The target is a bacterial ribose-5-phosphate isomerase.

Target sequence: MNLFLGSDHRGFKLKEKLKEWLGQKKIDFVDLGPEKFDPEDDYPDMAQKLALKIVDEKSRGILLCGSGAGMEIAANKVKGIRAAIGFNPQQVRKMVEDDDVNILCLAADYISKFKAFQLTKIFLNSQFINKGKYLRRVEKIKKLEI

Starting binder sequence: QYHIPEEEVDRTLAMSRQVVGLPQGPLTEVQLDRALDDLPDAGRIPFKDLDHEQALFEAIMRRQAQ

The two are predicted to dock like this:
């Protein structure tokens, strides 16, 4: 199961630093781009591209942007995606355990690269509680999708 | 894994404050992160690798929290 990465121009530098860290930790990933800084990119295009890969491969993704809100909103328009902005380790752990979040959004304007590394580690090491009220609630979320 | 001497913490924090334009007081996590990214461009502190930079970052943040 692959980890997919994507960013807009505001998250580009943080994504490249995260790739360096992932390589150092020998964590496999696929970078969906951009390969080069593109100040003219539109974040919904990357959010869609990554979201479709996550659905298709039943994997996890990280979207890196400036404020995080736009990426989160756009990704959540894709059926099967539960995207959320991550702020701290316990919050990121809970979003996976409780809500089966499959895309972590990182807001480059508001976190250090070292915070991003920490949140990524927690995201990848956390597992959904696939039973009881948590499963019931995720199924209700899926029914809201059109 | 890096051991960061107190002198290196002091020097790096002082340089980071200079980059930020804040002569005293604590740097935020984001301010310090940005400052550390800019230090190599100024030819000041060569980081051996990302682990070394992270150890410096964490040591400075711990110092400021005391």
């Amino acid at each position: 199961m692959n980890l997919f990465l994507g960013s807009d121009h505001r998250g580009f530098k943080l994504k490249e630093k995260l790739k360096e860290w992932l390589g150092q930790k020998k964590i496999d990933f696929v970078d969906l781009g951009p390969e080069k800084f593109d100040p003219e990119d539109d974040y919904p295009d990357m959010a869609q591209k990554l979201a479709l890969k996550i659905v298709d491969e039943k994997s996890r993704g990280i979207l890196l942007c400036g404020s995080g809100a736009g990426m989160e909103i756009a990704a959540n328009k894709v059926k099967g995606i539960r995207a959320a902005i991550g702020f701290n380790p316990q919050q990121v752990r809970k979003m996976v355990e409780d809500d089966d979040v499959n895309i972590l959004c990182l807001a480059a304007d508001y976190i250090s690269k070292f915070k991003a590394f920490q949140l990524t580690k927690i995201f990848l090491n956390s597992q959904f509680i696939n039973k009881g009220k948590y499963l019931r609630r995720v199924e209700k979320i899926k029914k809201l999708e059109i | 894994q890096y051991h960061i001497p107190e002198e290196e913490v002091d020097r790096t924090l002082a340089m980071s404050r200079q980059v930020v334009g804040l002569p005293q007081g604590p740097l935020t996590e984001v301010q310090l992160d940005r400052a550390l990214d800019d230090l190599p461009d100024a030819g000041r502190i060569p980081f051996k690798d990302l682990d070394h930079e992270q150890a410096l970052f964490e040591a400075i943040m711990r110092r400021q929290a005391q």

All structures and binding effects described here are predicted by computation, and none has been measured in a laboratory.

The first step combines E29D and L50R and ranks far below the starting design, which remains the reference. In the reference, Glu29 on binder helix 2 hydrogen-bonds to the target's Ser112, while Leu50 on helix 3 rests against the target's Glu20, Trp21 and Phe117. The variant has no reliable pose, so its contacts cannot be read. Aspartate may be too short for the hydrogen bond, and a charged arginine may suit the aromatic patch poorly.

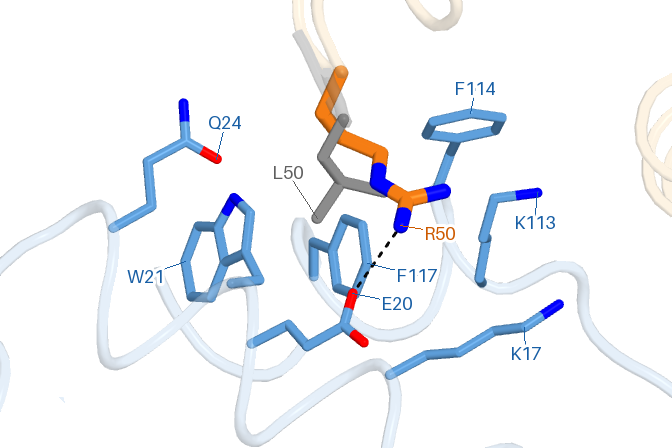
L50R near target Glu20, Trp21 and Phe117, with the old side chain in gray, the new one in orange and target residues in blue. Each close-up shows one of several predicted models, with close polar atoms joined by dashes; the discussion ignores those that don't recur across predictions.

Step 2 pairs E29D with Q54A, and the predicted loss is large. Besides shortening the binder's link to target Ser112, it trims Gln54 on helix 3, which lies against target Phe114. Alanine would cover less of that ring, but the placement of the variant is too uncertain to confirm this. E29D is common to both losses so far, although it is not tested alone.

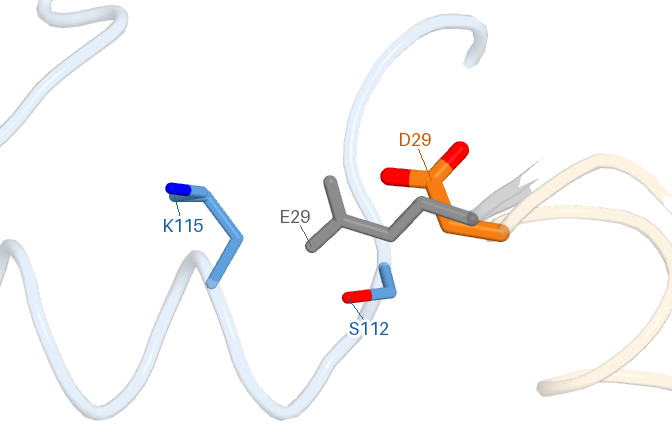
E29D beside target Ser112 and Lys115.

In step 3, E29Q and D51L together score below the reference. Glutamine keeps the length of the binder's Glu29 but drops its charge, and leucine removes an acid on helix 3 that only grazes target Lys25. No dependable pose emerges. One possibility is that these lysine-rich parts of the target prefer acidic neighbors.

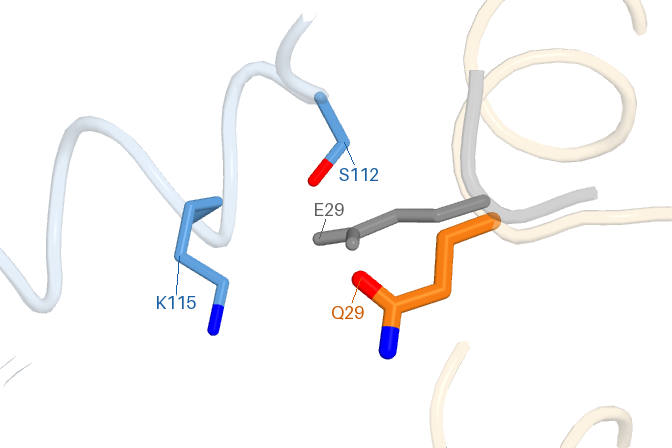
E29Q beside target Ser112 and Lys115.

D33N with R34E, in step 4, is predicted to impair binding. On binder helix 2, Asp33 lies against target Ser112, accepts a hydrogen bond from the backbone of Lys113 and forms a salt bridge with its side chain. The neighboring Arg34 hydrogen-bonds to the backbone of target Ala108. The variant cannot be placed with confidence, but asparagine lacks the charge for a salt bridge, and glutamate cannot donate a hydrogen bond to a backbone carbonyl as arginine can.

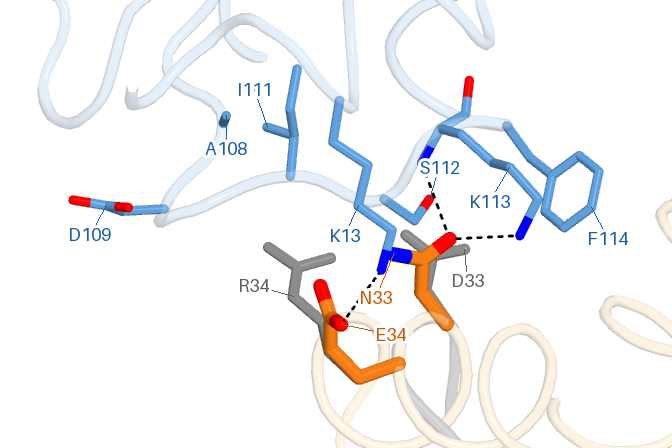
D33N and R34E near target Ala108, Asp109, Ser112 and Lys113.

Step 5 introduces P5S and E58N, which rank higher and are carried forward in the new reference. Neither binder position, 5 in a loop or 58 on helix 3, touches the target consistently before or after the edits, so their contacts do not explain the gain. The modelled interface does shift a little: the binder's Glu29 now only brushes target Ser112 and Lys115, and its Asp51 forms a salt bridge with target Lys25.

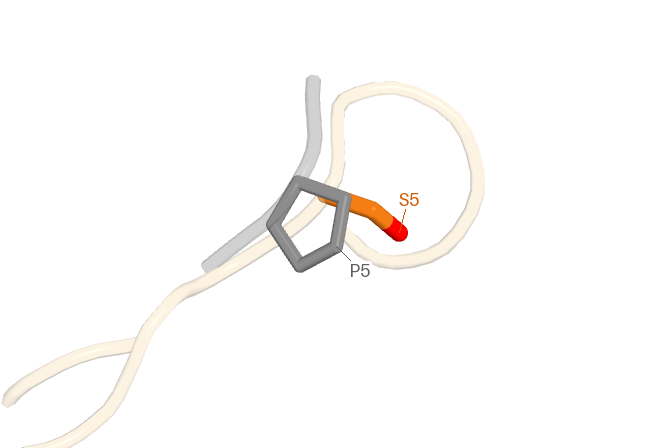
P5S, with no target residue close enough to be drawn.

For E29M and D51Y in step 6, the computed effect is strongly unfavorable. Both edits exchange a binder acid for a larger, uncharged side chain, and the resulting pose is unreliable. Tyrosine cannot keep the salt bridge to target Lys25, and methionine offers little to the polar Ser112 and Lys115. Either could contribute, although the faint contact of the binder's Glu29 gives little reason to expect so large an effect from that position.

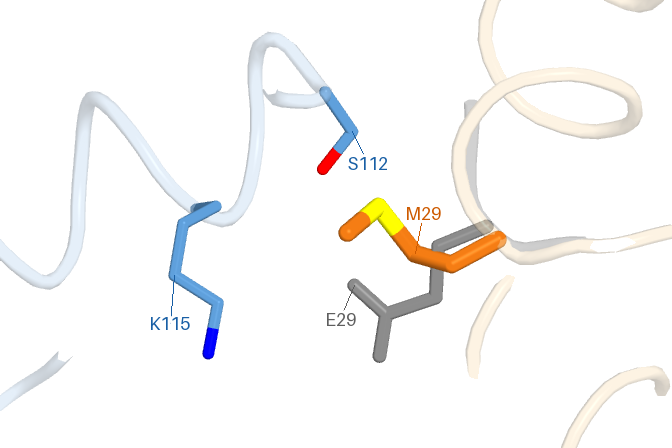
E29M near target Ser112 and Lys115, with the variant laid onto the earlier design's pose.

Step 7 tests D33S and F57S and scores below the reference. The binder's Ser33 still lies against target Ser112 and keeps the hydrogen bond to the Lys113 backbone, but the salt bridge is gone. On binder helix 3, Ser57 still meets target Phe114, though with much less nonpolar surface than phenylalanine offers. The binder's Glu29 regains its hydrogen bond to target Ser112, which apparently does not make up for the missing charge and ring.

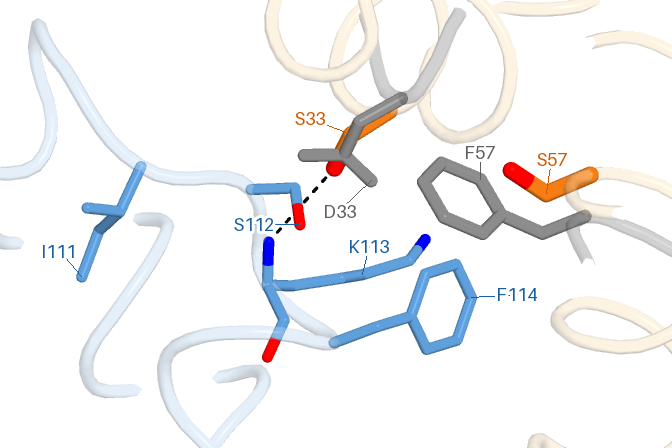
D33S and F57S near target Ser112, Lys113 and Phe114.

A large predicted loss follows from E29D and D33A in step 8. The binder's Ala33 stays against target Ser112 but makes neither the backbone hydrogen bond nor the salt bridge with Lys113. Its Asp29 only skims Ser112. The steeper fall than with serine at position 33 suggests that the hydrogen bond matters as well as the charge, though the accompanying edits differ.

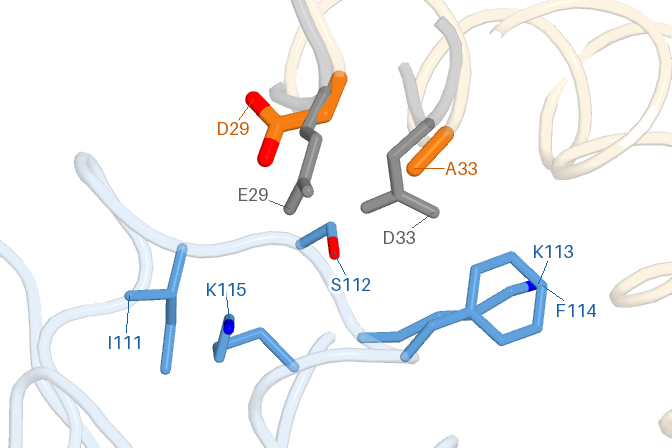
D33A and E29D near target Ser112, Lys113 and Lys115.

Step 9, with D33E and D37L, ranks far lower than the reference. Asp37 sits one turn beyond Asp33 on binder helix 2, where it contacts target Lys13 and makes its own salt bridge to Lys113. Leucine removes that charge, and glutamate at position 33 keeps an acid but extends it by one carbon. With no trustworthy pose to inspect, it can only be inferred that target Lys113 favors closely placed acids.

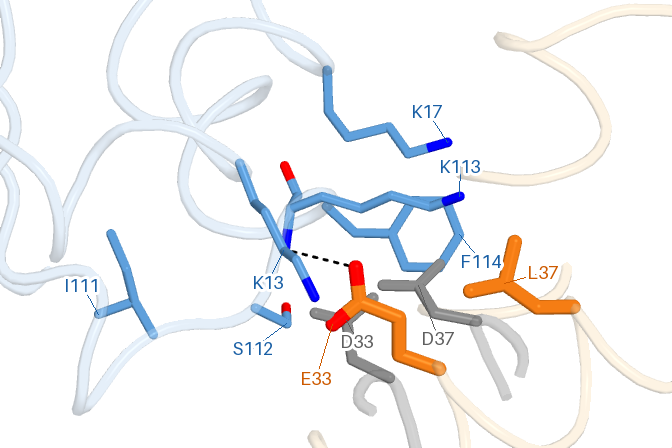
D33E and D37L near target Lys13, Ser112 and Lys113.

The edits of step 10, E7A and E53W, are computed to be unfavorable. Position 7 on binder helix 1 has no lasting target contact with either side chain. Glu53 on helix 3, however, both lies against target Phe114 and forms a salt bridge with Lys113, and tryptophan retains only the Phe114 contact. The lost charge pair is the likelier cause, and renewed hydrogen bonds from the binder's Glu29 to target Ser112 do not offset it.

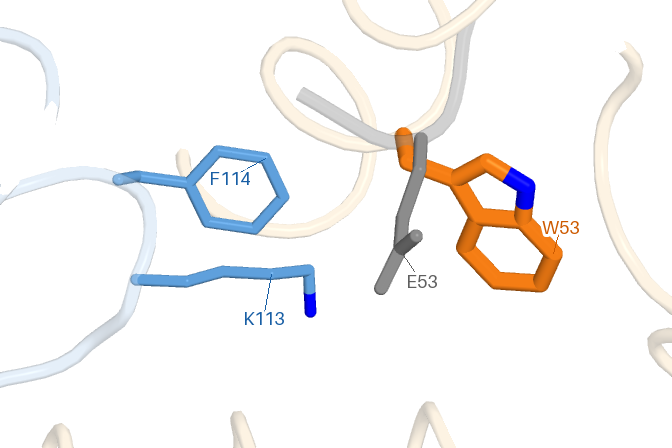
E53W beside target Lys113 and Phe114.

Step 11 makes P46K and L50F, a pair that is predicted to improve binding and becomes the reference. Binder loop position 46 stays clear of the interface. The binder's Leu50 touches target Glu20, Trp21, Gln24 and Phe117; Phe50 keeps these neighbors, reaches Lys17 and Lys113 too, and adds a hydrogen bond from its backbone to Gln24. The broader ring plausibly fills this site between target helices more fully, although P46K may share in the gain.

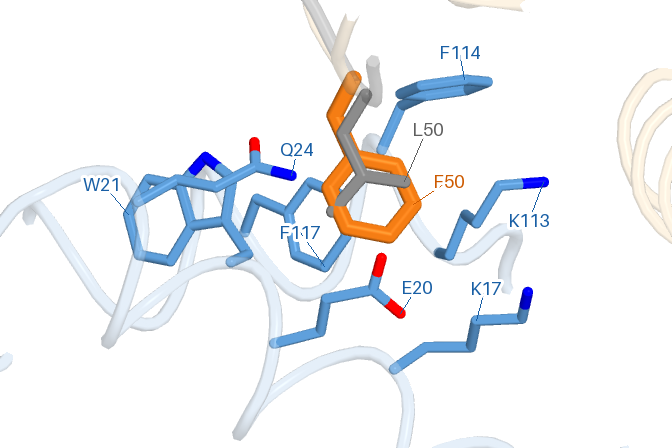
L50F among target Lys17, Glu20, Trp21, Gln24, Lys113 and Phe117.

In step 12, D33E and D37V score far below the new reference. In that reference, the binder's Asp37 forms salt bridges with both Lys17 and Lys113 of the target, and Asp33 is still anchored to Lys113. Valine cannot pair with either lysine and is also a poor helix former. The variant finds no convincing pose, echoing step 9, but neither step separates the longer acid at 33 from the lost acid at 37.

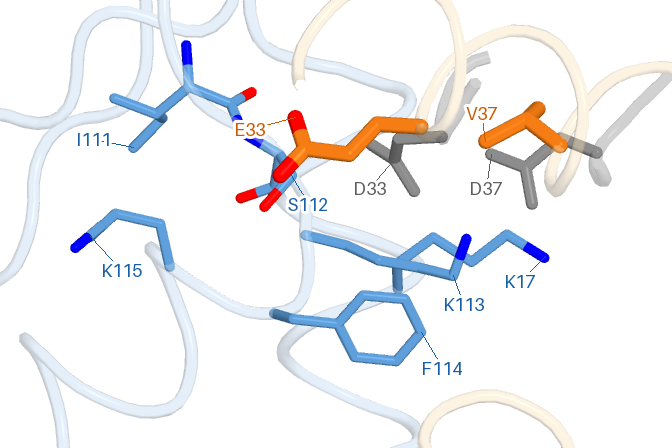
D37V and D33E near target Lys17, Ser112 and Lys113, with the variant laid onto the earlier design's pose.

R34A and F57M, in step 13, are predicted to impair binding severely. The binder's Arg34 hydrogen-bonds to the backbone at target Ala108 and Asp109, whereas Ala34 loses these bonds and scarcely reaches target Lys13. Met57 keeps the binder's contact with target Phe114, though without a ring. Elsewhere, the binder's Glu29 bonds to target Ser112 again, and its Phe50 gains contact with target Phe114 but loses the hydrogen bond to Gln24. The weakened hold on the target loop is the most apparent explanation, with a possible contribution from F57M.

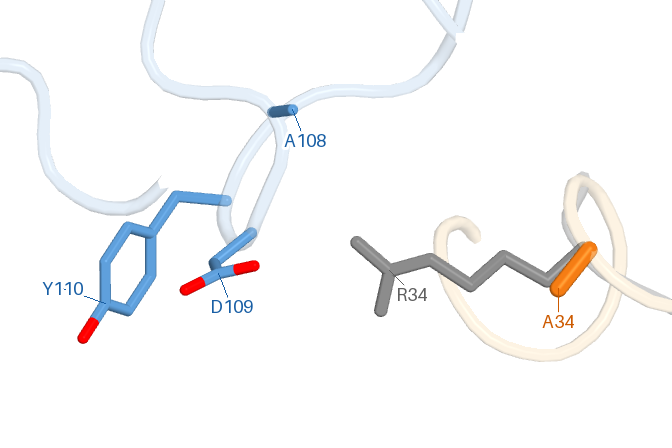
R34A beside target Ala108, Asp109 and Tyr110.

Step 14 combines D38W with F50Q and ranks lower. Asp38 on binder helix 2 has only a marginal contact with target Lys13, and Trp38 makes no stable contact at all. The binder's Gln50 still meets target Glu20, Trp21 and Phe117, but no longer touches Lys17, Gln24 or Lys113. This reduced coverage supports the idea that the site favors a broad nonpolar side chain.

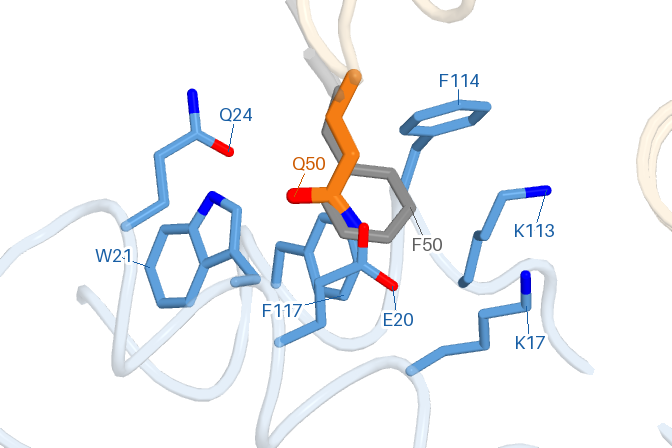
F50Q among target Lys17, Glu20, Trp21, Gln24, Lys113 and Phe117.

With D33W and F50Y, step 15 produces a large predicted loss. The binder's position on the target becomes uncertain. Tryptophan at 33 puts a bulky, uncharged ring where aspartate fits closely against target Ser112 and Lys113, which could suffice to explain the result. Tyrosine only adds a hydroxyl to the binder's Phe50, and this pairing cannot show whether the site tolerates it.

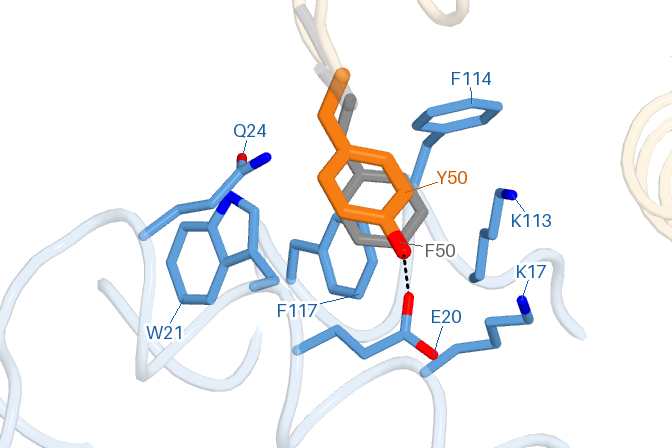
F50Y among target Lys17, Glu20, Trp21, Gln24, Lys113 and Phe117.

Step 16 introduces L22N and P40K, which score above the reference and are kept. Binder loop position 22 has no regular target contact in either form. On helix 2, Pro40 also makes none, while Lys40 comes close to the like charge of target Lys17, normally a drawback. These contacts do not account for the gain. Replacing a proline may ease the binder's helix, but that remains conjecture.

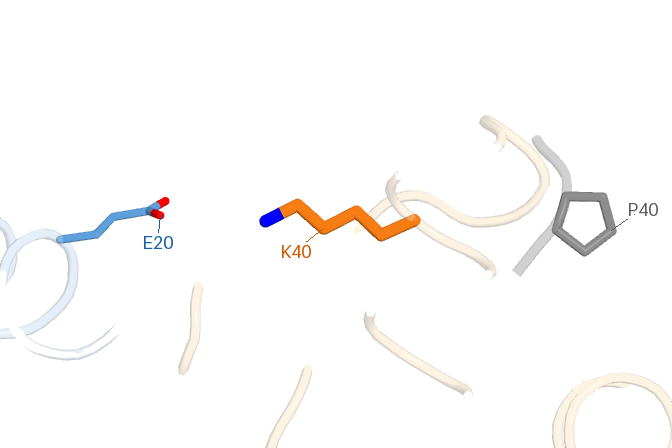
P40K near target Glu20, with the old binder laid onto the new pose.

The design from step 16 is the best overall. It carries P5S, L22N, P40K, P46K, L50F and E58N, ranks far above the starting design and has a confidently predicted interface.

Final binder sequence: QYHISEEEVDRTLAMSRQVVGNPQGPLTEVQLDRALDDLKDAGRIKFKDFDHEQALFNAIMRRQAQ

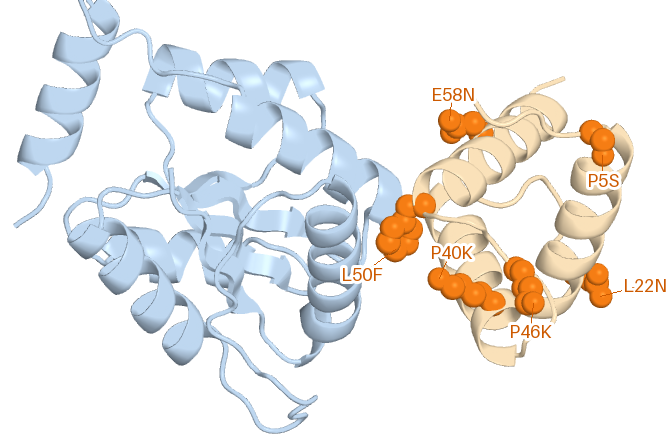
The whole final complex, with the target in pale blue, the binder in pale orange and side chains that differ from the start as orange spheres.

The predictions favor a binder that surrounds target Lys113 with acids and covers the nearby aromatic residues, though the paired edits leave each position's share uncertain. On binder helix 2, this means a short acid at 33 for the backbone and side chain of Lys113, an aspartate at 37 for Lys17 and Lys113, and an arginine at 34 to reach the backbone at Ala108. The binder's Val30, never varied, supplies nonpolar contact with target Tyr110 and Ile111.

On binder helix 3, the preferred residue at 50 is phenylalanine, spread across target Trp21, Phe117 and their neighbors. Acids at 51 and 53 pair with target Lys25 and Lys113, and the binder's Glu53, Gln54 and Phe57 together cover target Phe114. Glutamate at binder position 29 is best retained despite its intermittent contact, since every variant replacing it ranks lower. The predictions argue against neutralizing the interface acids, changing the size of residue 33, removing the arginine at 34, placing glutamine or arginine at 50, or shrinking the side chains over target Phe114.